How does an antibody grip a surface where greasy methionine and isoleucine side chains lie among serines, charged groups and exposed backbone? It has to cover the nonpolar parts while paying for every polar group it takes out of water. That is the problem posed by our target, the phosphocarrier protein HPr from Bacillota.

Target sequence: MIKKELKITNDMGLHARPAAIFIQHANKYKSNILISKENSTVNAKSIMGVMALSVGNGDEIVLKADGEDEKEAMDDLMNLLEEGLAKLS

Starting antibody Fv: VH: QVQLQQSGPRLVRPSQTLSLTCAISGDSITSGAPLDSWIRQSPSRGLEWLGRTFVRKGGRNYYAVSVKSRITVNPDTSRNQFTLQLNSVTPEDTALYYCARWVQDPDTPPESFYWGQGTLVTVSS VL: QSALTQPASVSGSPGQSITISCTGTSSDVGDGNFVSWYQQHPDKAPKVLLYDVTNRPSGVSSRFSGSKSGNTASLTISGLQAEDQADYHCSSITADLLEVFGGGTKLTVL

Co-folded model of the target and the binder:
């Protein structure tokens, strides 16, 4: 299990197209992937869950990946959150 | 036990605003990670999703393209309810309107889905 | 004006398996998009059978399963029972986080 914390810096956060792209990337992996904000944790592969978390610019989140491809999953999603989503705004 | 109770008019005249309310009992509107939606159903169009609101701070409302210029969906936390307003209605807006709630709650895994009883609204002179 | 295409009706006998299709485009059912299925008995609100393509809410029988291939999602009902006679609707959440429904399918159990 790998756990990473980060602060969201892209303008849109995980709303609209950024949310869809994040979920699409998460679904490439077999690992269980959880995303947390404050007191709420949701399945990062669930579009309903990610929308409900309402992650915005400046929010602190926790990402967890647990499974055989957890390293690949974490590397991909962290790169996306730190760099990839900013290019969409 | 969580329940959604709908209220609002059954008859609305063309060009007026349709206003419906969905009251939540058995839980707080702010509990968990909720998504609150309005869906309507008519014989000619079947089920039609209208929009979705978020009660959480920083949430973003989404509306169907067909109604985006006329629709507003808002939570009302002080009354533990959420509302639909559809402006400038026509007879094409005659339908059975449902409110629905999706919640992922740590105490109610995996996910819970709730529907109101439906409100038949006729738009007619 | 359904955005997704479902057969208008399907039928089956008790004990059989049946499949209901839901076909759209790459922008609504295709890769990366999520499909839900609803059961609706006469004069009742729809009930969620499946969300996010394959996930069953608590209390939904394992006889209901979902899959997706290309631009087509499928609901399979195994061990068909008389109470399965109902209307079935699919919906998809698009890449812009909007939702669109299929036209519905009437299942008759003979």

Nothing here is measured: the structures and the outcomes are all computed predictions. Residues are numbered sequentially along each chain, without an antibody numbering scheme. Each variant is built on, and compared with, the best design so far, which we call the reference.

Problem: Would you expect heavy-chain W102P with light-chain F34S to help this binder engage the target?

Solution: No, predicted engagement seems unaffected. Proline keeps the tryptophan's contact with target M48 but loses G49, while serine only grazes target I47, where phenylalanine covers both I23 and I47. The binder also shifts, bringing heavy-chain P110 onto target M48 and heavy-chain E111 into a hydrogen bond with target S46, at the cost of contacts with M51 and S40. Gains may offset losses. The start remains our reference.

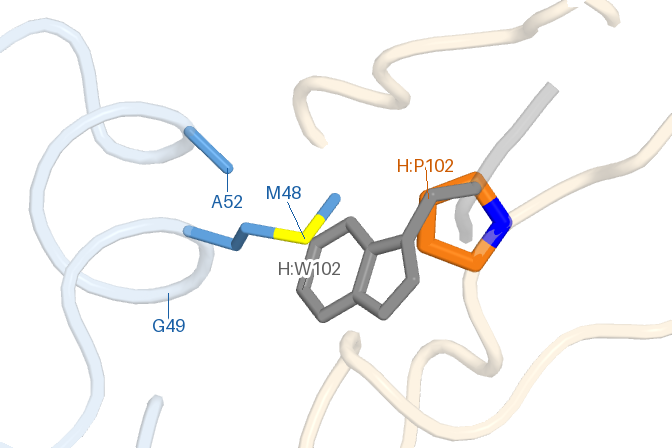
Heavy-chain W102P beside target M48, G49 and A52, with the old side chain gray, the new one orange and target residues blue. Only one of the repeated predictions is pictured each time, with dashes for its possible hydrogen bonds; some don't hold up in repeat predictions, and the text doesn't count them.

Problem: Before I put heavy-chain W102Y with light-chain D31A on the order sheet, tell me: does the pair hurt binding?

Solution: No, it is actually predicted to help. Tyrosine lies against target M48 and A52, whereas tryptophan meets M48 and G49. Light-chain residue 31 goes from brushing target Q24 to hydrogen bonding with it through its own backbone. Either mutation could be responsible, and both enter the reference.

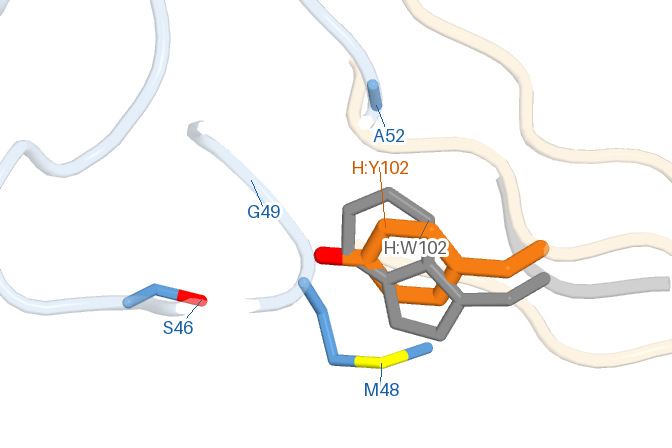
Heavy-chain W102Y with target S46, M48, G49 and A52.

Problem: Tell me, what does light-chain A95L do to affinity for the target?

Solution: It raises the predicted affinity. Alanine already makes a backbone-to-backbone hydrogen bond with target R17, and leucine keeps it while also resting against that residue. Arginine has a nonpolar stalk beneath its charged tip, so a longer neighbour plausibly finds more surface to cover. We carry L95 forward.

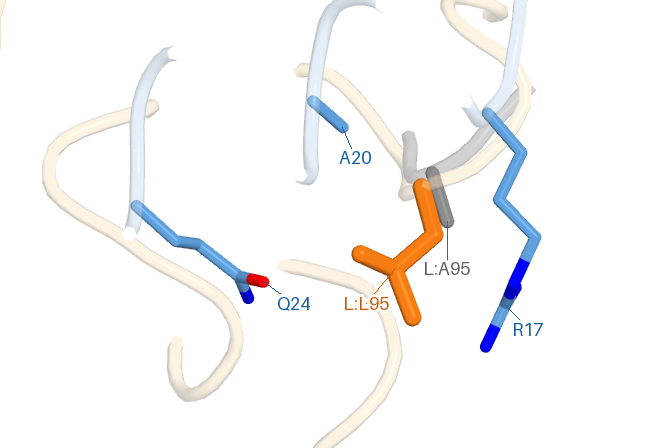
Light-chain A95L with target R17, A20 and Q24.

Problem: Is heavy-chain P34S harmful or helpful?

Solution: Helpful, according to the prediction. Proline and serine both only skim target A52 from the first heavy-chain loop, so the contacts do not explain the gain. Removing the proline ring might let the loop settle more comfortably. S34 joins the reference.

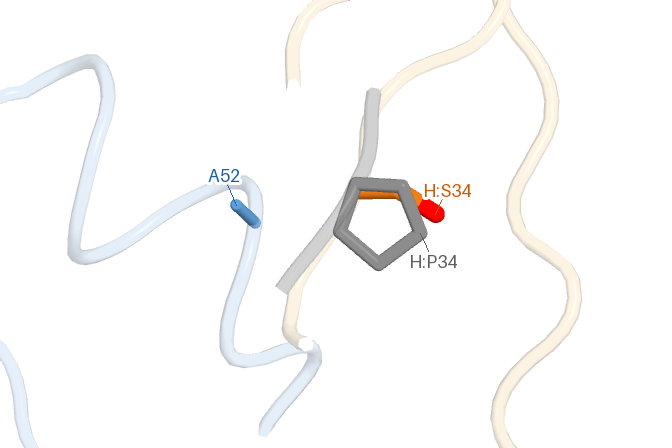
Heavy-chain P34S beside target A52.

Problem: Should we consider light-chain N33M/D52W a downgrade from the reference?

Solution: Yes, a large predicted downgrade. Methionine settles against target A20 and I47, where asparagine makes only glancing contacts. Tryptophan spreads across target N43, K45 and S46, but gives up the aspartate's hydrogen bond to S46. The backbone bond between light-chain L95 and target R17 also goes. Added packing seems a poor exchange for these bonds, though we cannot separate the two mutations. We keep neither.

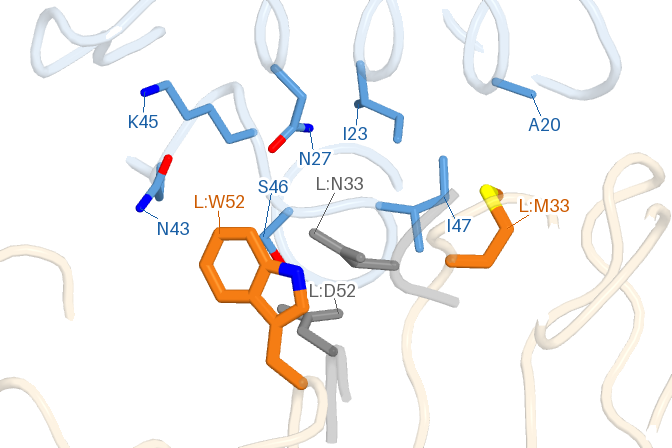
Light-chain N33M/D52W among target residues including A20, N43, K45, S46 and I47.

Problem: Would you expect light-chain L95Q to help the binder engage HPr?

Solution: No, modelled engagement is about the same. Glutamine still leans on target R17, although the backbone hydrogen bond disappears. Together with the alanine comparison, this suggests that reaching R17 matters more than being strictly hydrophobic. Leucine stays.

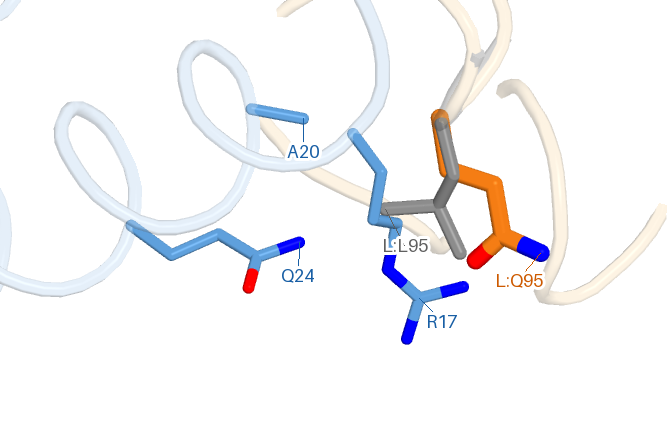
Light-chain L95Q with target R17, A20 and Q24.

Problem: Before I order heavy-chain L35N/F54N, tell me: does it hurt binding?

Solution: No, it is expected to help. In the reference, leucine touches target M48, M51 and A52, and phenylalanine touches M51. The new N35 keeps contact with M51 and hydrogen bonds to its backbone. The new N54 bonds to the backbone of target M51 and A52 and sits against S54. Amides can satisfy exposed peptide groups as hydrocarbons cannot, which may explain the gain. The pair becomes part of the reference.

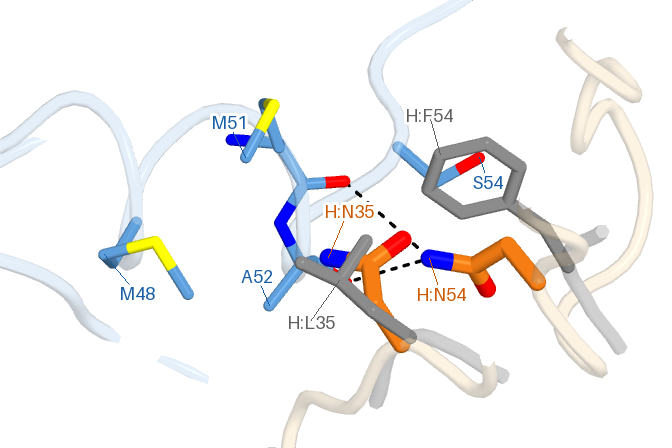
Heavy-chain L35N/F54N with target M48, M51, A52 and S54.

Problem: What does light-chain A31T/F34I do to affinity?

Solution: It lowers the computed affinity sharply. Threonine preserves the alanine's backbone bond to target Q24. Isoleucine retains target I47 but misses A20, which the phenylalanine ring reaches, and light-chain Y51 loses target M48. Suspicion falls on position 34, although this variant does not isolate it. The reference stands.

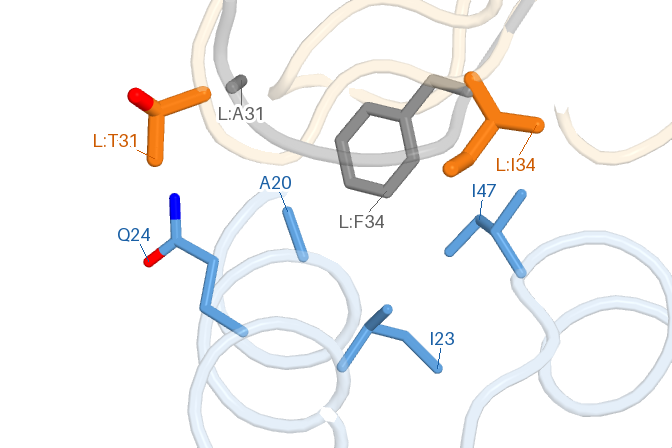
Light-chain A31T/F34I with target A20, I23, Q24 and I47.

Problem: Is heavy-chain N54D with light-chain D52E harmful or helpful?

Solution: Neither, as far as the prediction shows. Heavy-chain residue 54 trades its bonds to the backbone of target M51 and A52 for one to target S54. The longer light-chain glutamate keeps the bond to target S46 and adds bonds to the backbone of I47 and M48. Some packing on target A20, M48 and M51 is lost elsewhere, so the changes may cancel. Neither is retained.

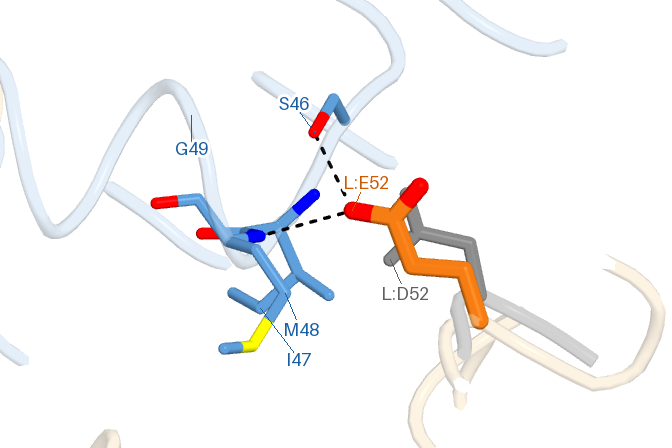
Light-chain D52E with target S46, I47, M48 and G49.

Problem: We would like to know about heavy-chain N54D with light-chain D52F: is it a downgrade?

Solution: Yes, a severe one in the prediction. Heavy-chain D54 again bonds to target S54, while phenylalanine lies on target S46 and M48 with no hydrogen bond. This variant differs from the previous one only at light-chain position 52, so phenylalanine in place of an acid accounts for the gap between them. The likely reason is that target S46 needs a polar partner. We keep the reference.

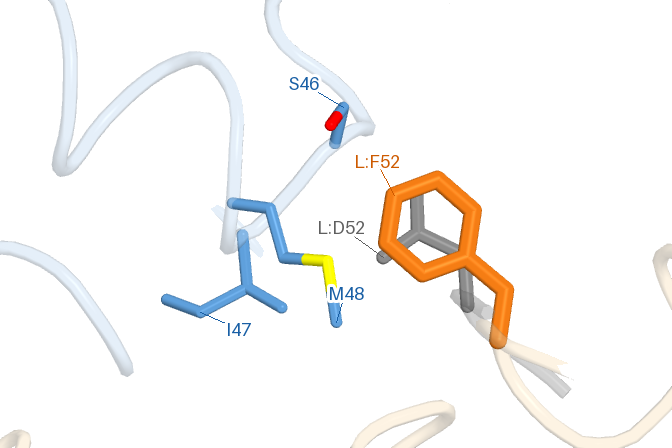
Light-chain D52F with target S46, I47 and M48.

Problem: Would you expect heavy-chain N35I to improve engagement?

Solution: No, it appears unchanged in the model. Isoleucine forfeits the hydrogen bond to the target M51 backbone but nestles against both M51 and A52. That bond therefore seems replaceable by packing. N35 stays.

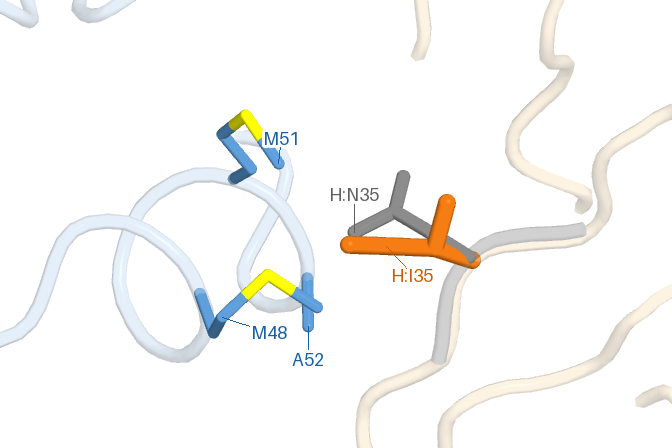
Heavy-chain N35I with target M48, M51 and A52.

Problem: Before light-chain F34Y goes on the order sheet, does it hurt binding?

Solution: Yes, predicted binding suffers badly. Tyrosine keeps the contact with target I47, but replaces packing against A20 with a hydrogen bond to its backbone. Perhaps the hydroxyl is costly to bury or nudges the ring out of place. A new hydrogen bond is no guarantee of a gain, and phenylalanine remains.

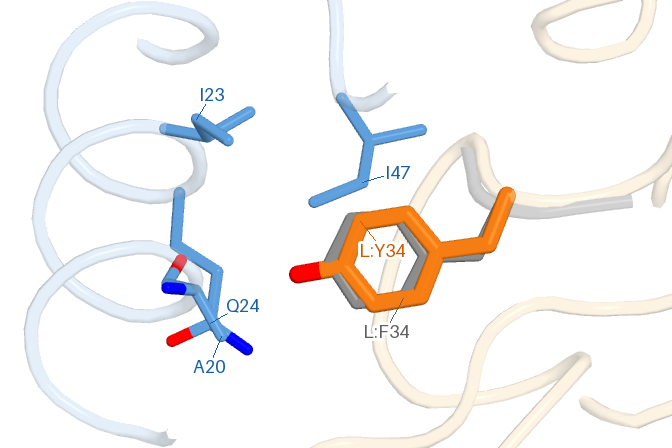
Light-chain F34Y with target A20, I23, Q24 and I47.

Problem: Tell me, what does heavy-chain N35M/N54V do to affinity?

Solution: It lowers the modelled affinity. Methionine contacts target M48 and M51, valine scarcely reaches M51, A52 or S54, and both asparagines' bonds to the target backbone vanish. Light-chain D96 also loses its salt bridge with target R17. Since position 35 tolerates isoleucine, valine at 54 is the likelier cause, though it is not tested alone. The reference holds.

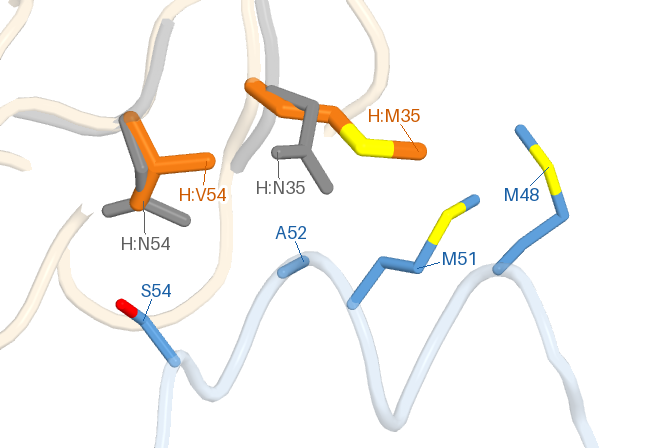
Heavy-chain N35M/N54V with target M48, M51, A52 and S54.

Problem: Is heavy-chain Y102S with light-chain D52F harmful or helpful?

Solution: Very harmful, the prediction says. Serine hardly meets target M48, whereas tyrosine covers M48 and A52. Phenylalanine again removes the hydrogen bond to target S46, and new heavy-chain bonds to target M48 and S54 do not rescue the variant. With D52F already implicated, we cannot tell what the serine costs. Both are dropped.

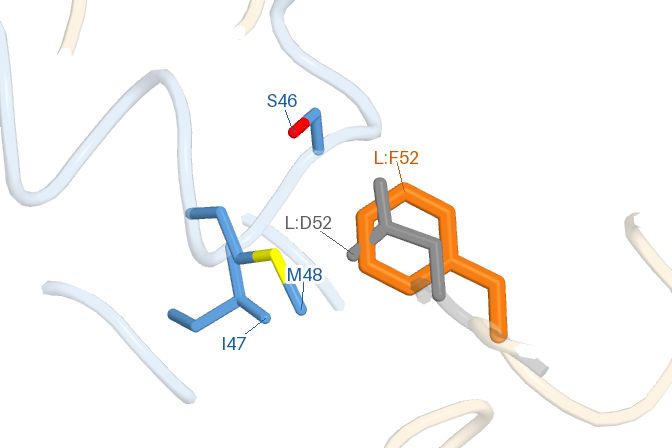
Light-chain D52F beside target S46, I47 and M48.

Problem: Should the heavy-chain P106T variant count as a downgrade?

Solution: No, it is predicted to be a lateral move. This proline in the third heavy-chain loop has no lasting contact with HPr. Threonine reaches target N39 and S40, and light-chain D52 gains a bond to the target M48 backbone. Why these additions bring no benefit is unclear from the contacts. Proline stays.

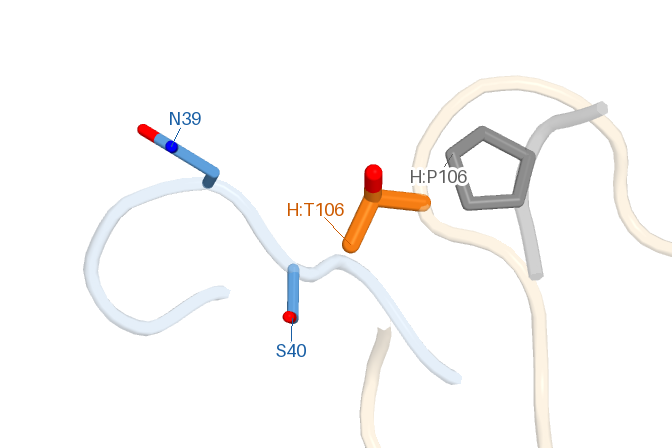
Heavy-chain P106T with target N39 and S40.

Problem: Would you expect heavy-chain R56L to help this binder?

Solution: No, computed engagement seems unaffected. Arginine forms a salt bridge with target E38 and a hydrogen bond with S40, while leucine merely brushes K37, A52 and L53. Heavy-chain N54 loses its bond to target M51 as heavy-chain S34 gains a backbone bond to target A52. The arginine's polar contacts may be worth little more than those it could make with water. The reference is unchanged.

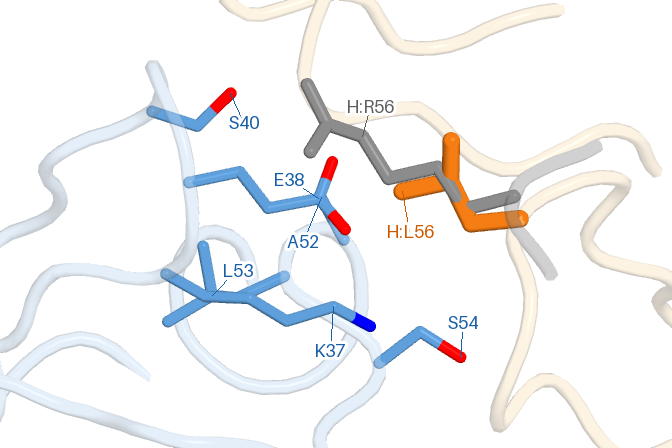
Heavy-chain R56L among target residues including K37, E38, S40 and L53.

Problem: Before I order heavy-chain R60L with light-chain L97I, tell me: does binding suffer?

Solution: No, the expected effect is essentially neutral. Heavy-chain residue 60 keeps target H15 and lets go of M12. Light-chain residue 97 exchanges target H15 for A20 while holding A16, A19 and M51. Similar nonpolar coverage seems to serve equally well, and we adopt neither mutation.

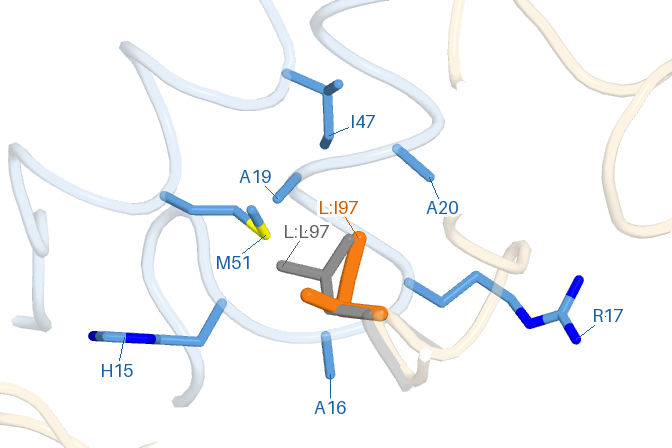
Light-chain L97I among target residues including H15, A16, A19, A20 and M51.

Problem: What does heavy-chain A33G/N35S do to affinity for HPr?

Solution: It lowers the predicted affinity. Glycine loses the alanine's snug contact with target A52, and serine loses the asparagine's packing and hydrogen bond at target M51. Heavy-chain N54, though unmutated, also releases the backbone of target M51 and A52. Shrinking both residues may loosen the whole patch. We keep the reference.

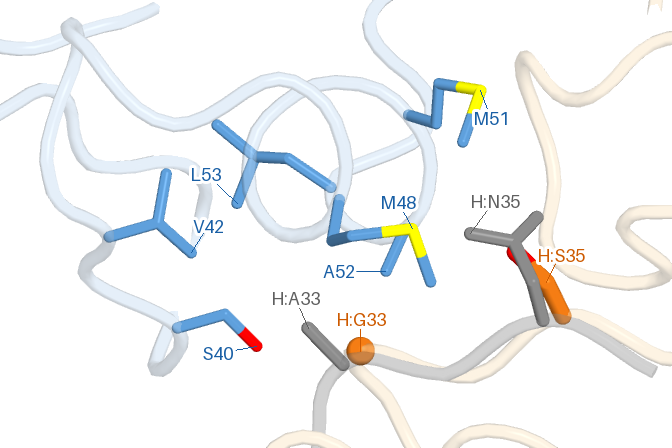
Heavy-chain A33G/N35S among target residues including S40, M48, M51 and A52.

The best design overall carries heavy-chain P34S/L35N/F54N/W102Y and light-chain D31A/A95L, and is predicted to be far better than the start.

Its sequence: VH: QVQLQQSGPRLVRPSQTLSLTCAISGDSITSGASNDSWIRQSPSRGLEWLGRTNVRKGGRNYYAVSVKSRITVNPDTSRNQFTLQLNSVTPEDTALYYCARYVQDPDTPPESFYWGQGTLVTVSS VL: QSALTQPASVSGSPGQSITISCTGTSSDVGAGNFVSWYQQHPDKAPKVLLYDVTNRPSGVSSRFSGSKSGNTASLTISGLQAEDQADYHCSSITLDLLEVFGGGTKLTVL

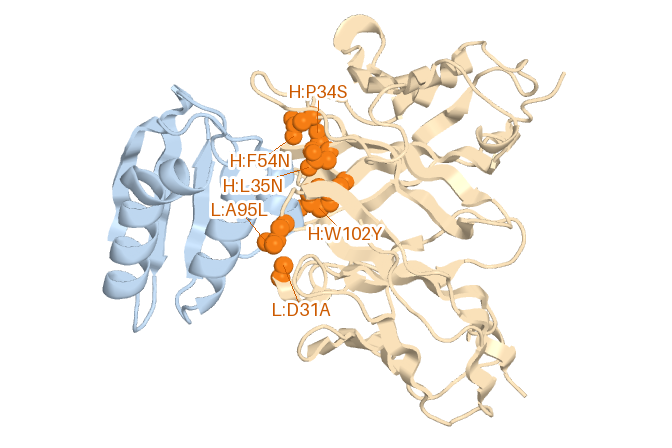
The whole final complex, with the target pale blue, the binder pale orange and the side chains that differ from the start as orange spheres.

So what does HPr want from a binder? The predictions favor nonpolar cover over target I47, M48, M51 and A52, supplied here by heavy-chain Y102 and light-chain F34, I93 and L97, among others. Beside that patch they favor short polar partners: an aspartate or glutamate at light-chain 52 for target S46, and a hydrogen-bonding residue such as asparagine at heavy-chain 54 for the target stretch from M51 to S54. Heavy-chain 35 accepts asparagine or isoleucine, heavy-chain 34 does better with serine than proline, and light-chain 95 benefits from a side chain long enough to lie against target R17. Heavy-chain 56, 60 and 106 appear more forgiving.

The predictions argue against an aromatic residue at light-chain 52, and against tyrosine, and probably isoleucine, at light-chain 34, where serine is tolerated only in an early double mutant with a shifted pose. They also discourage shrinking heavy-chain 33 and 35 together, or making heavy-chain 35 and 54 both nonpolar. The favored binder covers the greasy centre and offers hydrogen bonds to the serines and backbone beside it.